Scientist: A valine sits midway along a target strand that pairs with this nanobody's backbone. The target is a bacterial DUF4926 domain-containing protein: MIKELDTVVLIRDIREYGLASGDIGVVVYSYKNGDSYEVEFVTADGKTLAVLTLTSKEIRPMKNREILHVREIAEVI

The starting nanobody is: EVQLVESGGGLVQPGGSLRLSCAASGVTLSPPNMSWVRQAPGKGLEWIGRIDYRGRIDYNPSLKSLVTISRDNSKNTLYLQMNSLRAEDTATYYCAKDNLIYIDGDPVTGDYVYWGQGTTVTVSS

A model of the two together, with the target as the first chain:
């Protein structure tokens, strides 16, 4: 069950904003419908890249046995 | 179900002032990002301003001297105060929930998730 302040993993690409499947975000707001969330994505230097409305079809919880990896963002044209 | 309902539009004389309201249900107005947008007859959408998830307010530079955005969280209502209105401010005004995206540190507008039905403002003698 995804809740506010949970770390979540993007399960699809959002190429127009330079986001990819596997990118990690934090839930900053949960809608009452139990299916929609505001998710913040930040770069390692703490700058917000995006705050998006995403559904449970677009994110998943991070799993306990996952190893974190990094991805350098590309510039969006 | 998210609903955004604008109100407060009407006929106003040039030089006048008007405050529009956007009542929200199914979503709080904090922390989700909210924008005011308008569409003049026969024109495209024009972004007016946004209050972001941290409560920061940005305005369209061409409009910032004429408008003020505020929020009353106890009423779950977003406001747009407009002053010194002119005929070219005649438009339908919408509140919208948008995605907040930054490109090279600058916020990008135009990615709206939920819309209201709009309230019409007419500025005429």
């Amino acid at each position: 069950m995804i809740k506010e302040l949970d770390t979540v993993v993007l399960i699809r690409d959002i190429r127009e904003y330079g986001l990819a499947s596997g990118d990690i975000g934090v839930v900053v707001y949960s809608y009452k419908n139990g299916d929609s969330y505001e998710v913040e994505f930040v770069t390692a230097d703490g700058k917000t890249l995006a705050v998006l409305t995403l559904t449970s079809k677009e994110i998943r919880p991070m799993k306990n046995r996952e190893i974190l990896h990094v991805r350098e963002i590309a510039e969006v044209i | 179900e998210v609903q955004l309902v604008e109100s407060g539009g009407g006929l106003v004389q040039p030089g006048g002032s008007l405050r529009l309201s956007c009542a929200a249900s199914g979503v709080t107005l904090s922390p989700p990002n909210m924008s005011w947008v308008r569409q003049a007859p026969g024109k495209g959408l024009e972004w007016i301003g946004r209050i972001d998830y941290r409560g920061r307010i940005d305005y369209n530079p061409s409009l910032k001297s004429l408008v003020t955005i505020s929020r009353d969280n106890s009423k779950n209502t977003l406001y747009l105060q407009m002053n010194s209105l002119r005929a070219e401010d005649t438009a339908t005004y919408y509140c919208a929930k948008d995605n907040l995206i930054y490109i090279d540190g600058d916020p990008v507008t135009g990615d709206y998730v939920y819309w209201g039905q709009g309230t019409t403002v007419t500025v005429s003698s």

Colleague: The structures and outcomes here are computed, so real binding may differ. Numbering runs sequentially along each chain. Every swap is in the binder, and each variant is compared with the parent sequence, the best design so far.

Scientist: What does p.Leu100Phe, in CDR3, do to binding strength?

Colleague: Predicted strength decreases. Leu100 makes a backbone hydrogen bond with that valine, target Val51, and rests against it. The phenylalanine variant has no reliable placement, so crowding by the ring is only a guess.

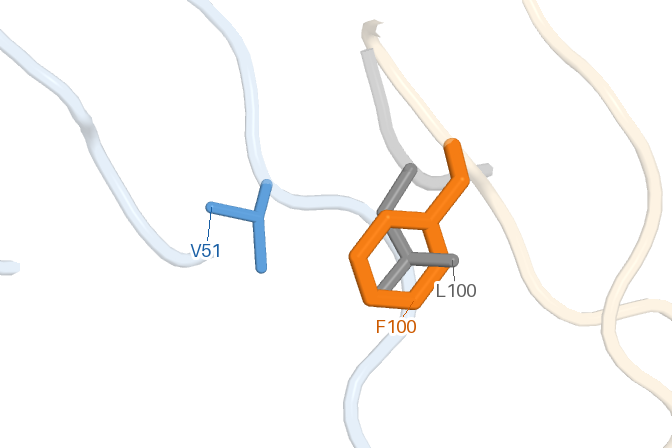
Here p.Leu100Phe appears beside target Val51, with the old side chain gray, the new one orange and the target blue. Here and below, any dashes link polar atoms that lie close in one sampled model; some don't hold up in repeat predictions, and the text doesn't count them.

Scientist: Is p.Leu100His a weaker or stronger partner?

Colleague: Weaker, the prediction says. A polar ring may suit the greasy target Val51 less than leucine does, but its contacts cannot be assigned with confidence.

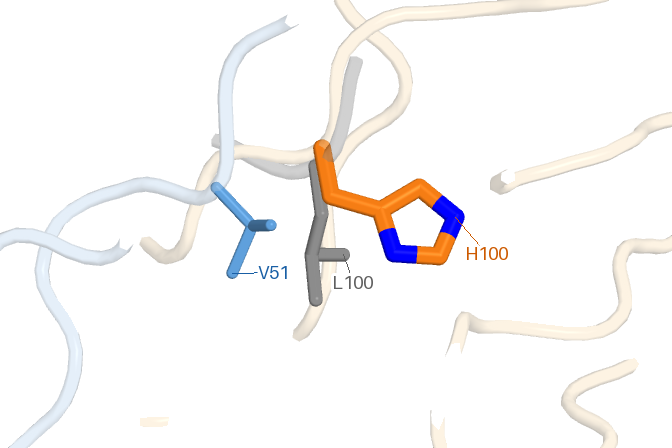
The p.Leu100His swap is shown with target Val51.

Scientist: Can I order p.Tyr53Phe, in CDR2, without losing binding?

Colleague: Yes, binding is expected to improve. Removing the hydroxyl gives up hydrogen bonds to target Glu40 and Thr48, while the ring lies against both and against Val51. Perhaps those bonds do not repay the cost of stripping water from the hydroxyl. Binder Asp104 also stops sitting near the like-charged target Glu75. Phe53 joins the parent sequence.

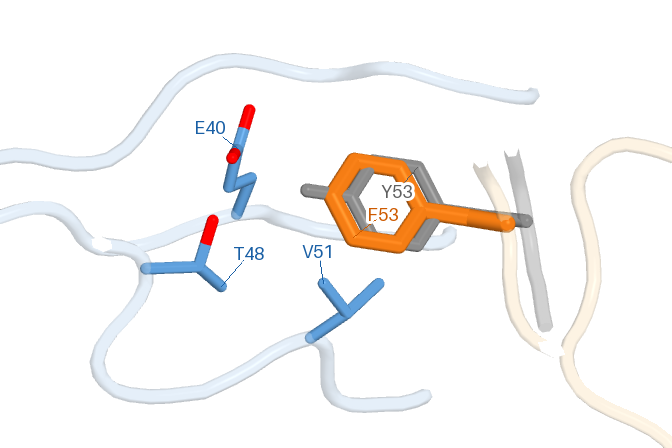
The p.Tyr53Phe swap appears with target Glu40, Thr48 and Val51.

Scientist: I'm thinking about p.Asp111Trp in CDR3. Worth it?

Colleague: Probably not; binding is predicted to fall sharply. Asp111 hydrogen-bonds to Tyr17 in a target loop. With tryptophan, no dependable complex emerges, possibly because this spot needs a small polar group.

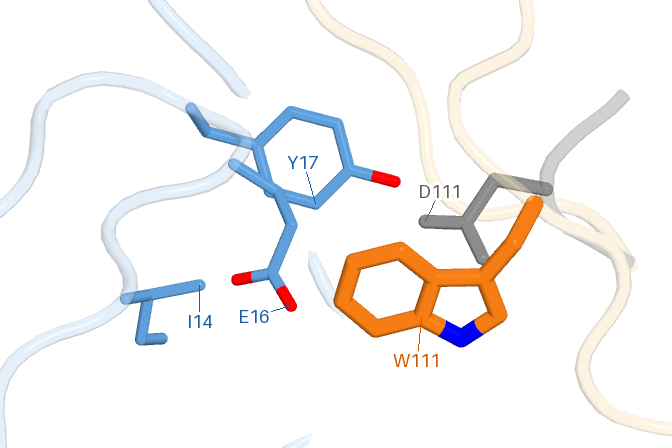
Target Ile14, Glu16 and Tyr17 are drawn around p.Asp111Trp.

Scientist: How does p.Pro32Leu, in CDR1, affect binding?

Colleague: Modelled binding strengthens, and Leu32 is carried forward. Both residues touch target Tyr29 and Glu38, but leucine may fill the space better or free the loop from proline's constraint. Binder Tyr114 also gains a hydrogen bond to target Tyr31.

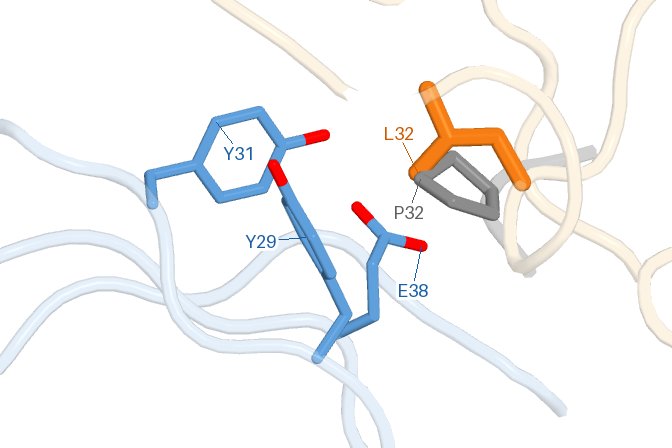
The p.Pro32Leu swap appears with target Tyr29, Tyr31 and Glu38.

Scientist: Weaker or stronger with p.Tyr102Arg, in CDR3?

Colleague: Weaker, as computed. Arginine keeps the backbone hydrogen bond to target Leu49 but loses tyrosine's contact with Thr48. A flexible, charged chain probably covers this surface less well than a flat ring.

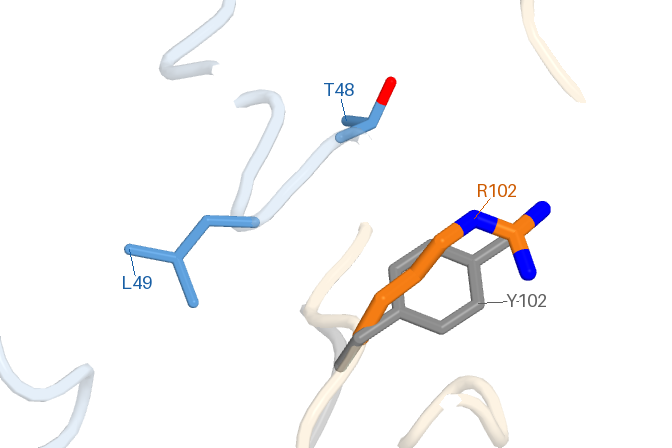
Target Thr48 and Leu49 are drawn beside p.Tyr102Arg.

Scientist: Is p.Val113Pro, late in CDR3, safe to order?

Colleague: No, a large drop in binding is predicted. Proline touches target Thr53 as valine does, but the wider interface shifts. Binder Phe53 loses contact with target Glu40, binder Arg54 loses its salt bridge to that glutamate, and binder Leu100 stops packing against target Val51, though some packing appears elsewhere. Proline's rigid backbone may reshape the loop.

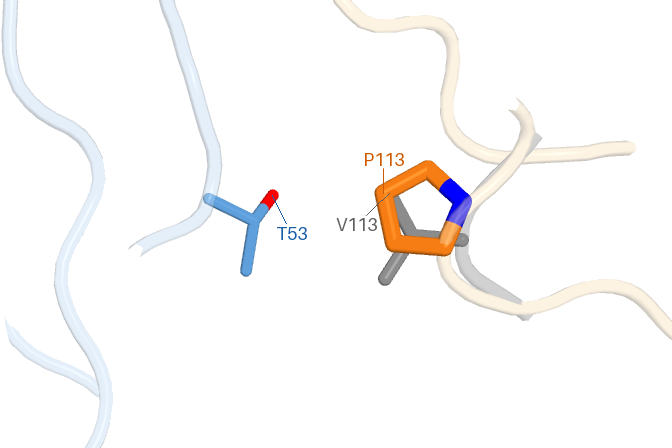
The p.Val113Pro swap is shown with target Thr53.

Scientist: Is p.Lys97Arg with p.Leu100Asn, both in CDR3, worthwhile?

Colleague: Probably not; expected binding falls steeply. Lys97 forms a salt bridge with target Glu38 and a hydrogen bond to Thr53. Arginine keeps the charge in a different shape, while asparagine replaces the hydrocarbon beside target Val51 with an amide. The complex is too uncertain to interpret, and neither swap can be blamed alone.

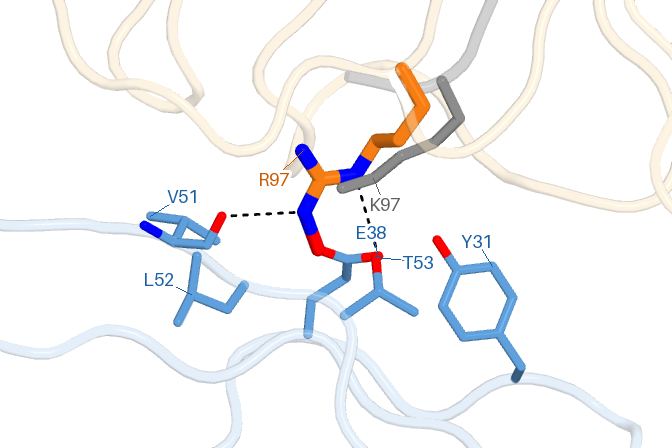
The p.Lys97Arg swap appears with target Tyr31, Glu38, Val51, Leu52 and Thr53.

Scientist: What is the impact of p.Leu100Trp?

Colleague: Predicted binding decreases greatly. The backbone bond to target Val51 survives, but the packing there goes. Binder Ile101 also leaves target Leu52, and binder Asp111 nears the like-charged target Glu16. The bulky indole may displace the loop.

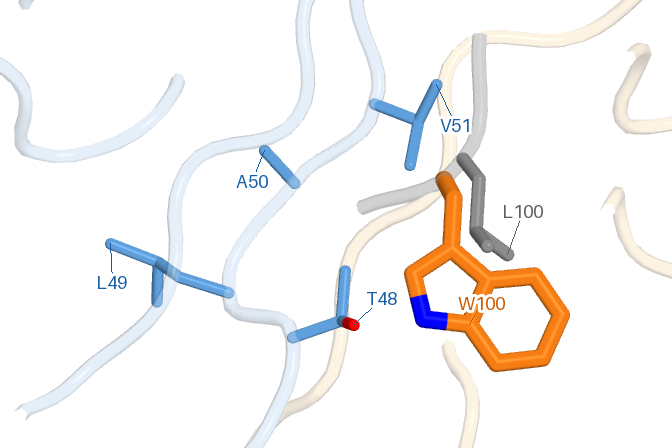
Target Thr48, Leu49, Ala50 and Val51 are drawn with p.Leu100Trp.

Scientist: Does p.Leu32His plus p.Asp111Leu make a weaker or stronger partner?

Colleague: Much weaker, by prediction. Histidine brings polarity where leucine meets target Tyr29 and Glu38, and a leucine side chain cannot replace aspartate's hydrogen bond to target Tyr17. Either could matter, and there is no trustworthy structure to consult.

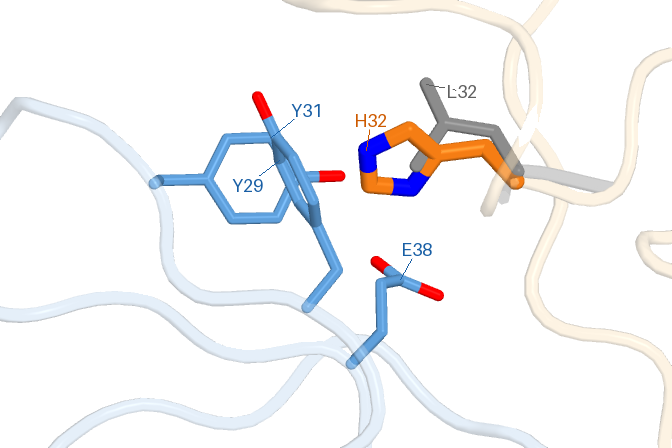
The p.Leu32His swap is overlaid on the parent's pose with target Tyr29, Tyr31 and Glu38.

Scientist: Can I order p.Asn99Tyr, in CDR3, without worry?

Colleague: No, binding is expected to drop. Asn99 touches target Leu52 and hydrogen-bonds to the backbone of Thr53. Tyrosine touches both, plus target Tyr17, but loses the bond. Broader contact apparently cannot replace a well-placed amide.

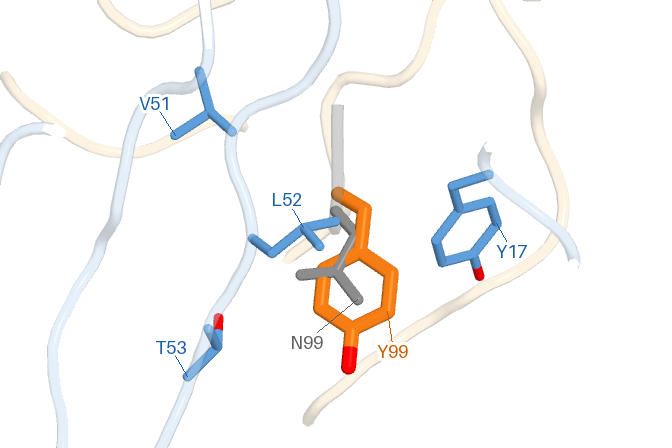
The p.Asn99Tyr swap appears with target Tyr17, Val51, Leu52 and Thr53.

Scientist: How about p.Val27Phe, in CDR1, with p.Leu100Ser? Worth it?

Colleague: Probably not; a large loss of binding is predicted. Val27 touches target Tyr29 and Tyr31, whereas phenylalanine meets only Tyr31. Serine keeps just the backbone bond to target Val51. This variant alone cannot apportion the loss.

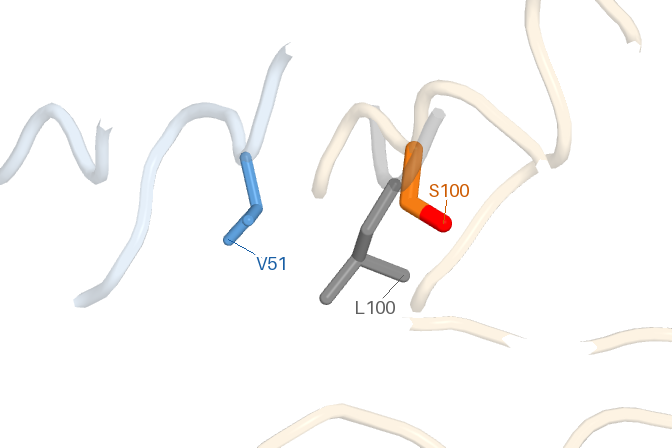
The p.Leu100Ser swap from this pair is shown with target Val51.

Scientist: And the effect of p.Leu100Ser by itself?

Colleague: Computed binding decreases, though less, suggesting that Phe27 adds to the pair's loss. Serine again keeps the backbone bond without packing against target Val51, and binder Ile101 loses target Leu52. New contacts, including binder Asn99 with target Tyr17, seem not to compensate. Leucine's size and shape may help seat the whole loop.

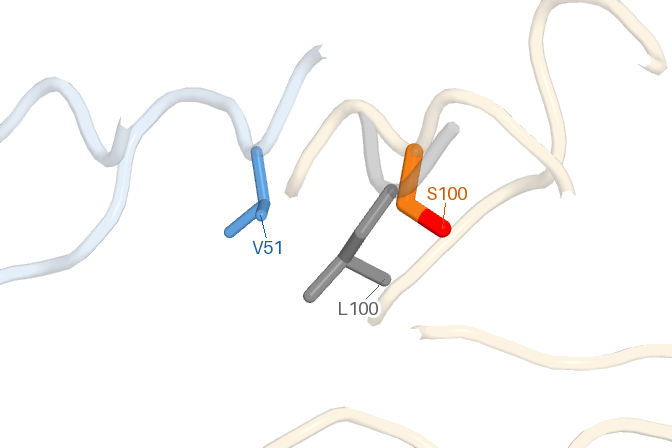
Target Val51 is drawn beside the single swap p.Leu100Ser.

Scientist: Is p.Lys97Tyr with p.Asn99Tyr weaker or stronger?

Colleague: Far weaker in the prediction. The pair removes the charge that meets target Glu38 and the amide that bonds to Thr53, and the new arrangement is unclear. Since Tyr99 alone costs less, replacing Lys97 probably adds harm.

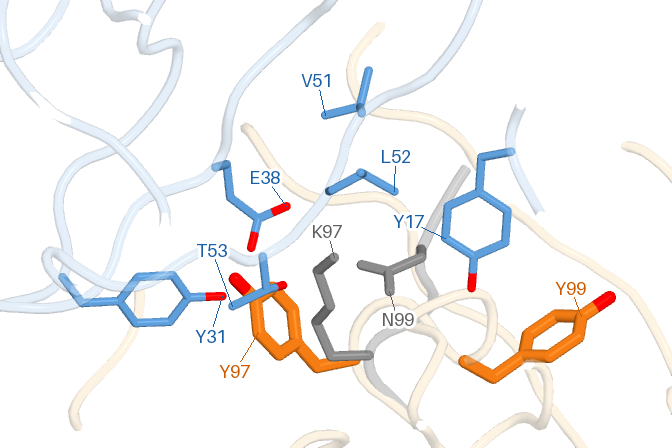
The p.Lys97Tyr and p.Asn99Tyr swaps are overlaid on the parent's pose with target Tyr17, Tyr31, Glu38, Val51, Leu52 and Thr53.

Scientist: Can I order p.Asp98Glu with p.Asp111Ser, both in CDR3, and keep binding?

Colleague: Yes, modelled binding improves, and both enter the parent sequence. Asp98 has no consistent contact, while the longer glutamate just grazes target Val51. Serine keeps the hydrogen bond to target Tyr17 without aspartate's charge. Binder Tyr102 gains packing against target Leu49, yet binder Leu100 and Ile101 lose theirs against target Val51 and Leu52, and binder Tyr114 loses its bond to target Tyr31. These contacts do not clearly explain the gain, and neither swap earns sole credit.

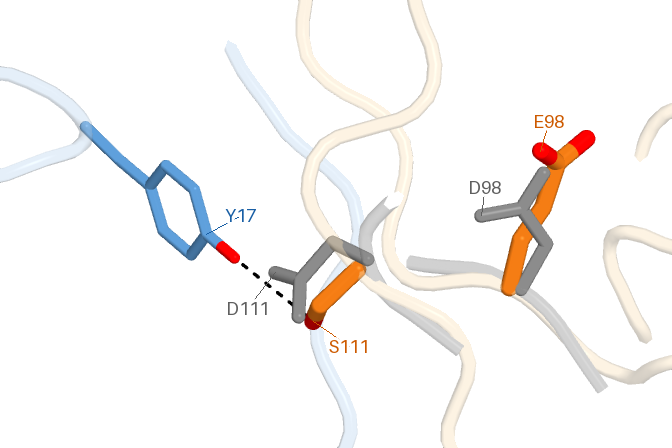
The p.Asp98Glu and p.Asp111Ser swaps appear with target Tyr17.

Scientist: I'm considering p.Phe53Val. Worth it?

Colleague: Probably not; binding is predicted to fall. The ring spans target Glu40 and Val51, whereas valine makes no lasting contact, presumably because it is too short.

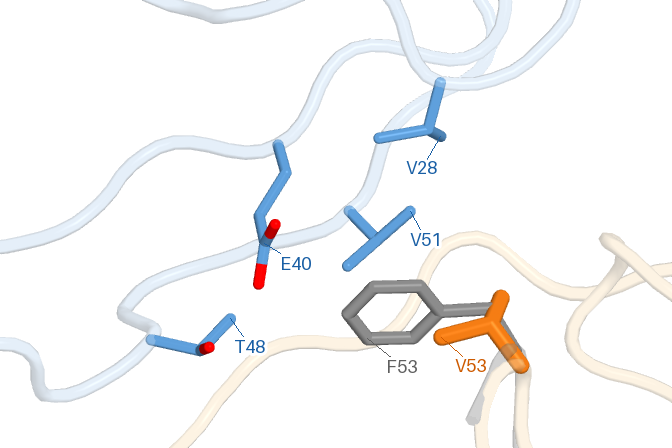
Target Val28, Glu40, Thr48 and Val51 are drawn around p.Phe53Val.

Scientist: What does p.Tyr102Gln do to binding?

Colleague: Expected strength decreases. Glutamine retains contact with target Thr48 and the backbone bond to Leu49, but no longer packs against that leucine. Like arginine, it seems to cover less than the ring does.

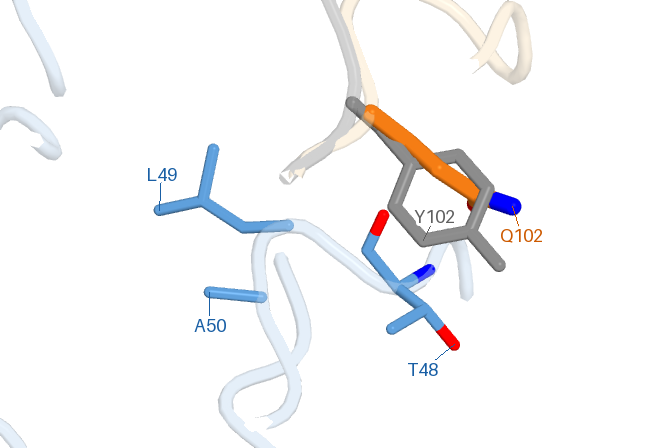
The p.Tyr102Gln swap appears with target Thr48, Leu49 and Ala50.

Scientist: Which design ranks highest overall?

Colleague: The one carrying p.Pro32Leu, p.Tyr53Phe, p.Asp98Glu and p.Asp111Ser. Its predicted binding is far better than the start's, with moderate confidence in the interface: EVQLVESGGGLVQPGGSLRLSCAASGVTLSPLNMSWVRQAPGKGLEWIGRIDFRGRIDYNPSLKSLVTISRDNSKNTLYLQMNSLRAEDTATYYCAKENLIYIDGDPVTGSYVYWGQGTTVTVSS

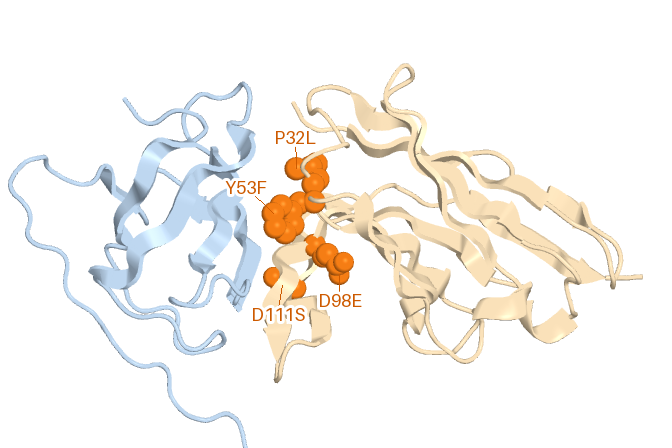
The final complex shows the target in pale blue, the binder in pale orange and the changed side chains as orange spheres.

Scientist: So what does this target want from a binder?

Colleague: The predictions favor a CDR3 whose backbone pairs with target Leu49 and Val51, through an aromatic Tyr102 and a medium-sized, aliphatic Leu100. Polar anchors accompany it: a positive Lys97 for target Glu38, the Asn99 amide for target Thr53, and a small hydrogen-bonding residue at 111 for target Tyr17. Elsewhere they favor phenylalanine at 53 against target Glu40 and Val51, leucine at 32 against target Glu38, and a compact Val27 against target Tyr29 and Tyr31. They disfavor rings or small polar residues at 100, flexible polar chains at 102, tyrosine at 99, a short side chain at 53, bulk at 111 and proline at 113.